The target is the phage terminase small subunit from Enterobacteriaceae, and the binder is a minibinder of 70 residues.

Target sequence: MMVTPAKRWQREQQALRKLREGKQMSGTAQDRRAAEFDLELDRRSLSEAGESHALRAEIKRDKLLPKWLPQVRRYLDAGEVYPYPPLVWCAIWLFDVGDFDAGIDYALKAIEQQQPMPENFASSMGAFVADTVREWAEGEYAAGRSVEPYFSRVFQLVTESWRLHEEITAKYYKLAAQLALRGEDGLQAKPTAFSNLDQLERAQELLQKASSTSKKAGVGTLLDKVTARIRALSRE

Starting binder sequence: MDLDSAAGDEARFILAIIRRYLRDLRDRARANGDDFDDAFRRALRIYFEAFREFYGDVDEDEFFRYFRDR

Every structure and every binding effect described here is computed from structure-based predictions; none has been measured.

Gain, loss or no change from I14F, a change in the binder's helix 1?

Prediction: gain. The mutant is expected to bind better than the starting design, so it becomes the best design so far, and F14 is carried forward. I14 packs against the target's A34 and F37; F14 rests on R33 and F37 instead, as the binder shifts its pose. Some contacts disappear elsewhere: the binder's E10 leaves Q30, R19 gives up a salt bridge with E12, and Y55 comes away from R33. A likely reason for the gain is that an aromatic ring offers F37 a broader greasy surface than isoleucine does.

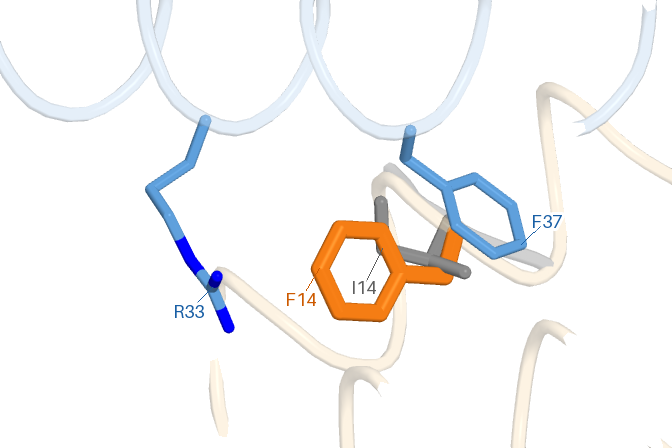
Close-up of I14F with the target's R33 and F37; the old side chain is gray, the new one orange and the target's residues blue. Dashes in these pictures mark polar contacts in a single prediction; the discussion ignores those that don't recur across predictions.

Is I46R, in the binder's helix 2, an upgrade?

Prediction: no, a downgrade. The mutant is modelled as a weaker binder, and I46 stays. I46 lies against the target's R44 and E48. R46 still touches both and even adds a salt bridge with E48, while the shifted pose brings new contacts for the binder's E10, A16 and R19. So the mutant gains contacts and still ranks lower. One possible reason is that R46 also sets a positive charge beside R44, which is positive too.

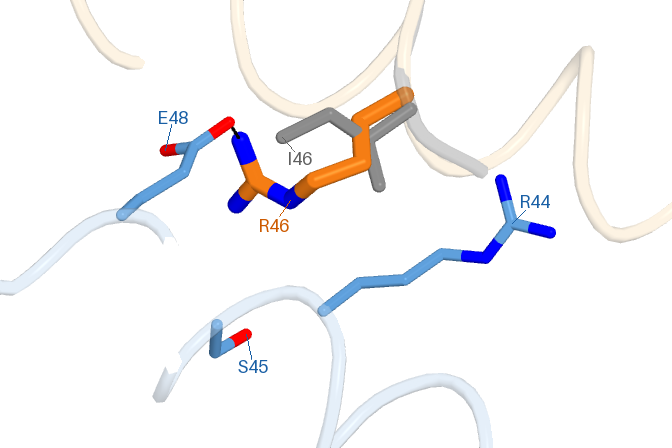
Close-up of I46R with the target's R44, S45 and E48.

Please excuse the basic question, but what does F54R, also in helix 2, do to affinity for the target?

Prediction: it reduces it, and by a lot. F54 stays in the best design so far. There, its ring packs against the target's E36, F37 and E40, and its backbone hydrogen-bonds to R33. With R54 the model no longer finds a binding pose it trusts, so there are no new contacts to read. The probable cause is the loss of a large greasy side chain next to F37, which a charged one replaces poorly.

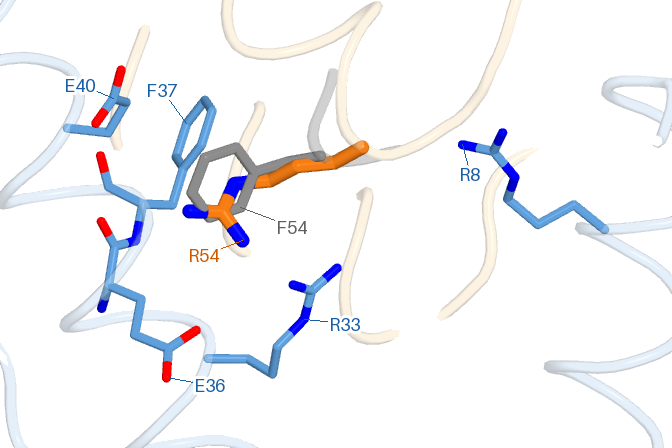
Close-up of F54R with the target's R8, R33, E36, F37 and E40.

Is this binder a worse binder after E49P, within helix 2, than the best design so far is?

Prediction: yes, it binds much worse, so E49 is kept. E49 makes only a marginal contact with the target's R44, and losing that seems too small to account for so large a drop. The mutant's placement on the target is also no longer convincing. The likelier explanation lies inside the binder: proline tends to break or kink a helix, and helix 2 carries several residues that meet the target.

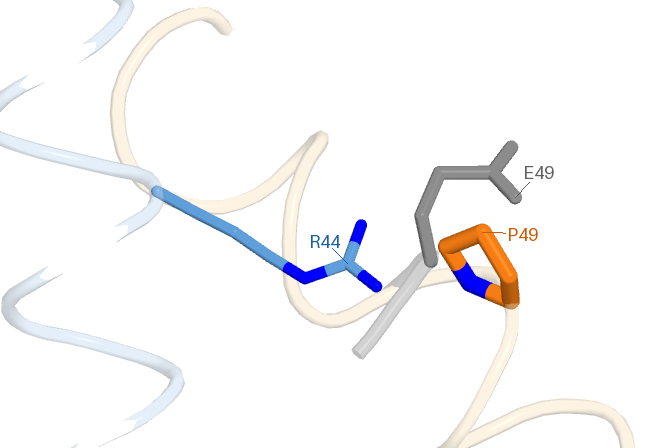
Close-up of E49P with the target's R44.

Label the Y55L mutant, changed toward the end of helix 2, as gain, loss or neutral with respect to binding.

Prediction: loss, and a large one. Y55 remains. This is a puzzling result, because in the best design so far Y55 has no lasting contact with the target; its earlier packing on R33 went when F14 came in. L55 leaves the model without a dependable pose. The contacts do not explain why.

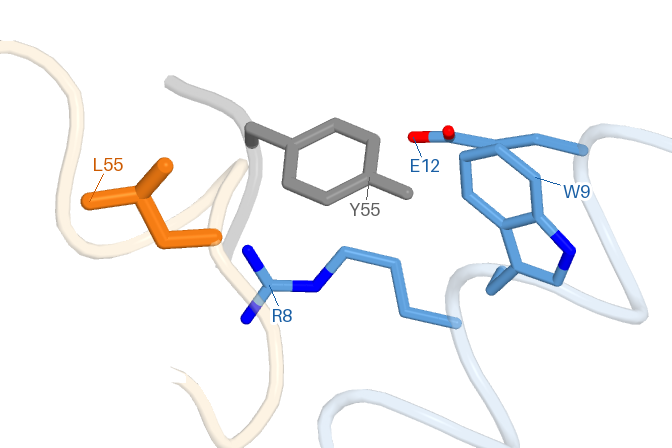
Close-up of Y55L with the target's R8, W9 and E12.

Gain, loss or no change from R20L, in helix 1?

Prediction: no change to speak of, and R20 is retained. R20 forms a salt bridge with the target's D38 but also sits near K67, which has the same charge. L20 has no stable contact of its own. As the pose shifts, the binder's D4 forms a salt bridge with R8, E10 packs on R33 and A16 meets E12. Perhaps losing an attraction and a repulsion together roughly cancels out.

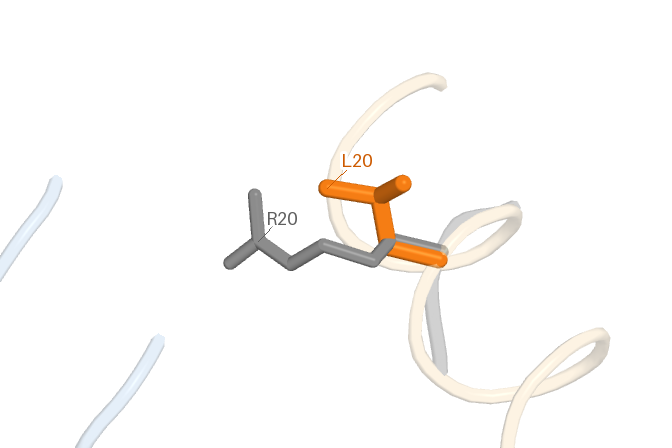
Close-up of R20L, where no target residue is close enough to be drawn.

Is I17Q, one helical turn along from F14, an upgrade?

Prediction: no, a downgrade, and a severe one. I17 stays in place. It packs against the target's A34, F37 and D38, in a largely greasy part of the site. With Q17 the predicted complex loses its confident arrangement. The simplest inference is that a polar side chain is a poor partner for A34 and F37, where isoleucine can bury itself comfortably.

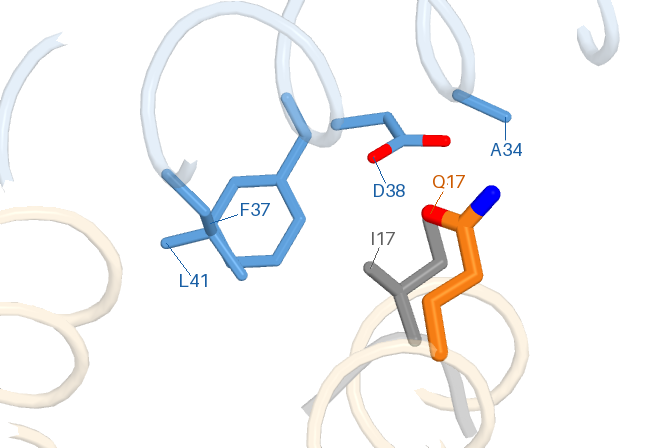
Close-up of I17Q with the target's A34, F37, D38 and L41.

Please excuse the basic question, but what does F13A, in helix 1, do to affinity for the target?

Prediction: it raises it. A13 joins F14 in the best design so far. F13 packs on the target's Q30, whereas A13 has no steady contact at all. The pose moves, and the binder's F51, in helix 2, now packs on F37. It may be that a large aromatic ring gains little from polar Q30, so trimming it costs little and leaves the binder free to settle better elsewhere.

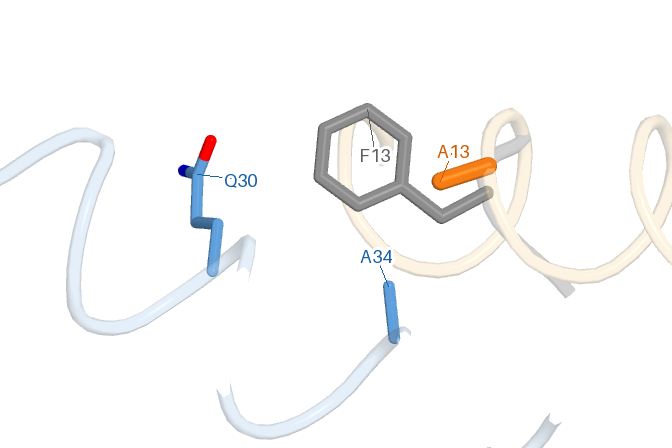
Close-up of F13A with the target's Q30 and A34.

Is this binder a worse binder after Y55L, tried again now that A13 is in place, than the best design so far is?

Prediction: yes, it binds far worse, and Y55 is kept once more. The new background has not changed the picture: Y55 still lacks a firm contact with the target, and L55 again leaves the model unsure where the binder sits. The repeat makes the penalty look more consistent, but the contacts still offer no reason for it.

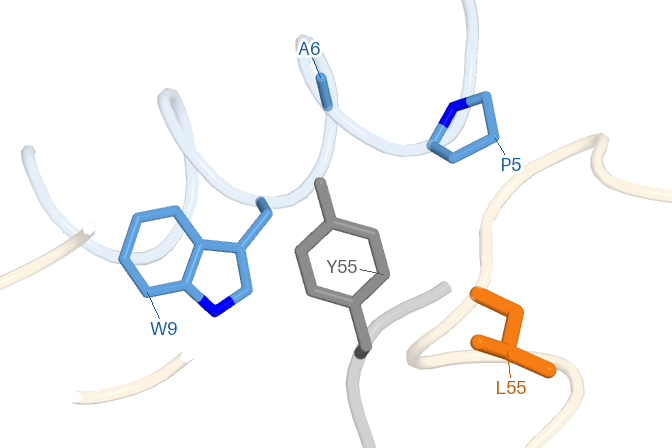
Close-up of Y55L with the target's P5, A6 and W9.

Label the Y55F mutant, which removes only the tyrosine's hydroxyl, as gain, loss or neutral with respect to binding.

Prediction: loss, again a large one, so Y55 survives. This time the model does give a pose, a shifted one, in which F55 packs on the target's L19. That is a contact Y55 does not have, yet the mutant ranks far lower. A new greasy contact is evidently no guarantee of better predicted binding, and nothing at the interface accounts for the size of the drop.

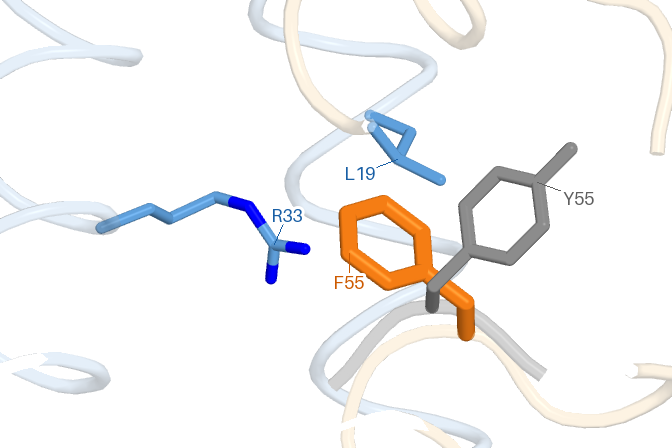
Close-up of Y55F with the target's L19 and R33.

Gain, loss or no change from Y21H, in helix 1?

Prediction: gain. H21 is carried forward with F14 and A13. Y21 packs on the target's D38, L41 and D42, and its side chain hydrogen-bonds to D38, D42 and K67 as well as to the backbone of D38. H21 keeps less: a hydrogen bond to D38 and packing on L41 and D42. Fewer contacts, then, but a better rank. One possible reason is that histidine is smaller and can carry a positive charge, which would suit the acidic D38 and D42.

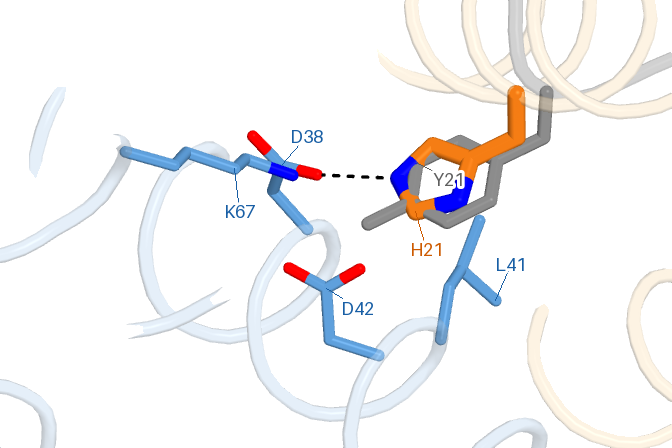
Close-up of Y21H with the target's D38, L41, D42 and K67.

Is A31R, toward the end of helix 1, an upgrade?

Prediction: no, more of a sidegrade. The mutant is expected to bind about as well as the best design so far, which keeps A31. Neither A31 nor R31 has a steady contact with the target, although the pose shifts a little. A residue that does not reach the target has little direct influence on binding, and that probably covers this case.

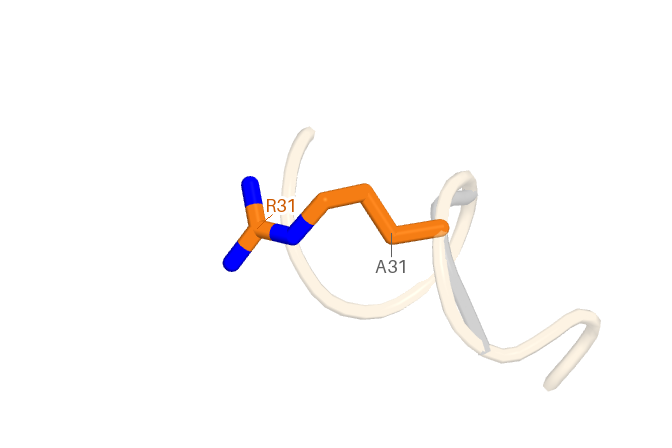
Close-up of A31R, where no target residue is close enough to be drawn.

Please excuse the basic question, but what does D9P, early in helix 1, do to affinity for the target?

Prediction: it leaves it alone, more or less, and D9 stays. The backbone of D9 hydrogen-bonds to the target's Q30; P9 only grazes that residue. Losing the bond appears to cost little. Proline is also usually easier to accommodate near the start of a helix than further along, which may be why this change is tolerated.

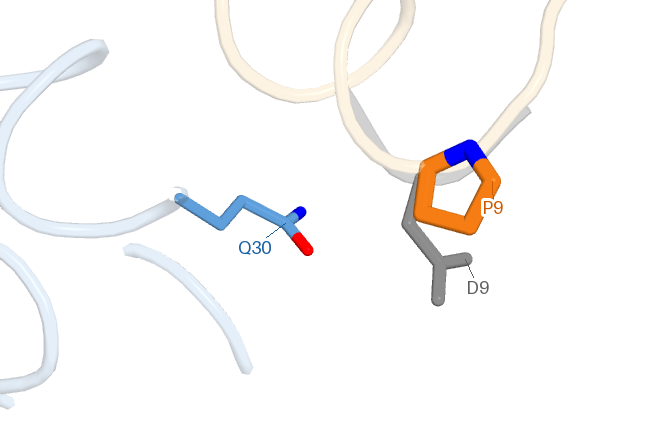
Close-up of D9P with the target's Q30.

Is this binder a worse binder after N32R, next to A31, than the best design so far is?

Prediction: no, it binds about the same, and N32 is kept. N32 has no stable contact with the target, and R32 manages only a slight touch on L55. A charged side chain has little to gain from greasy L55, so a neutral result is unsurprising.

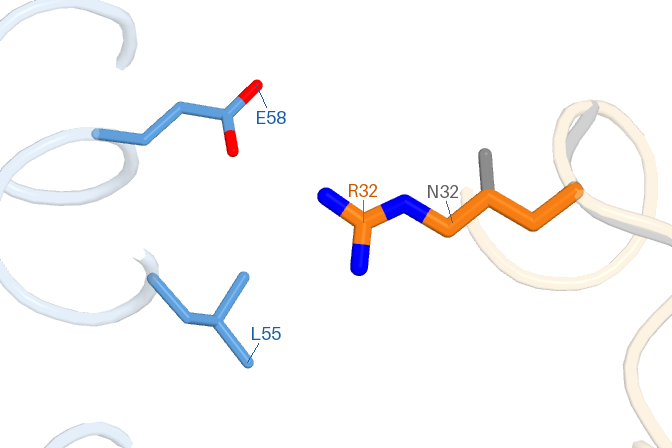
Close-up of N32R with the target's L55 and E58.

Label the Y47F mutant, in helix 2, as gain, loss or neutral with respect to binding.

Prediction: neutral. Y47 remains, though F47 looks equally acceptable. Both pack on the target's L41, and the only difference between them is the hydroxyl. Since the aromatic ring is what they share, the ring is probably what matters here.

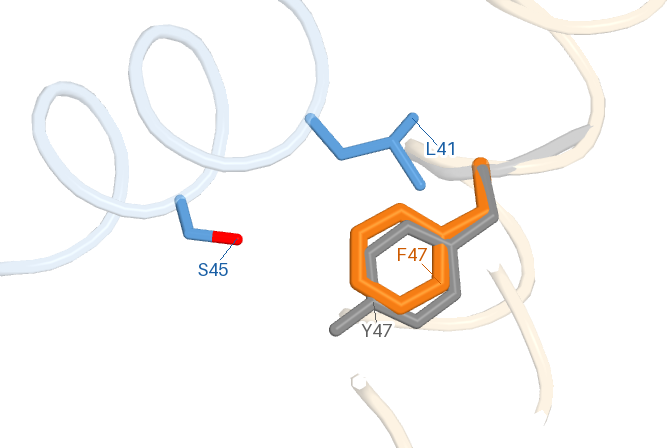
Close-up of Y47F with the target's L41 and S45.

Gain, loss or no change from Y55I, now that H21 is in place?

Prediction: no change worth counting, and Y55 stays. I55 just brushes the target's R33, while the binder's R20 is no longer close to K67. Leucine and phenylalanine were both heavily penalized at this position, but before H21 arrived, so the background differs as well as the side chain. The contacts do not settle which of the two matters.

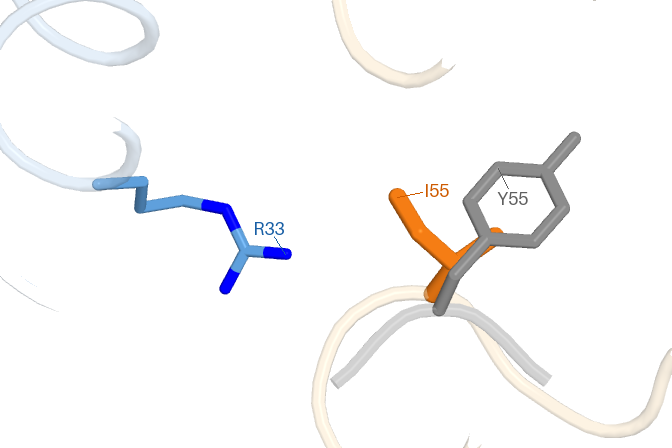
Close-up of Y55I with the target's R33.

The overall best is therefore the design with I14F, F13A and Y21H, predicted to bind far better than the starting design.

Final binder sequence: MDLDSAAGDEARAFLAIIRRHLRDLRDRARANGDDFDDAFRRALRIYFEAFREFYGDVDEDEFFRYFRDR

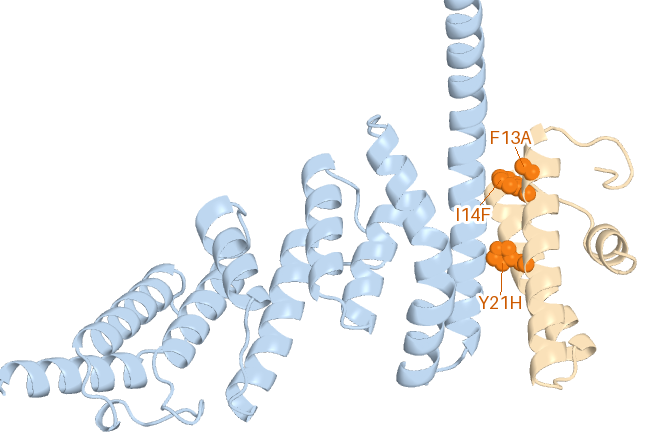
The whole final complex, with the target in pale blue, the binder in pale orange and the side chains that differ from the start as orange spheres.

What does this target want from a binder? The predictions favor a greasy core built around the target's F37. From helix 1, F14, I17 and I18 pack there; from helix 2, F51 and F54 do. Position 14 favors an aromatic over isoleucine, 17 disfavors a polar side chain, and 54 disfavors arginine. Nearby, position 47 needs an aromatic ring for L41, with or without a hydroxyl, and position 46 does better with isoleucine than with arginine beside R44.

Charge belongs around that core. The binder's E10 and E53 pair with the target's R33 and R44, though neither was varied, so their value is inferred from contacts alone. H21 suits acidic D38 better than tyrosine does, while R20's salt bridge with the same residue seems dispensable.

What should be avoided? Proline within helix 2, at position 49, is strongly disfavored, although it is tolerated early in helix 1. A bulky ring at position 13 is better trimmed to alanine. Position 55 calls for caution: tyrosine is the safe choice, leucine and phenylalanine fare badly, and isoleucine passes only in a later background. Finally, adding contacts is not a goal in itself: I46R gains a salt bridge and ranks lower, while Y21H gives up hydrogen bonds and ranks higher.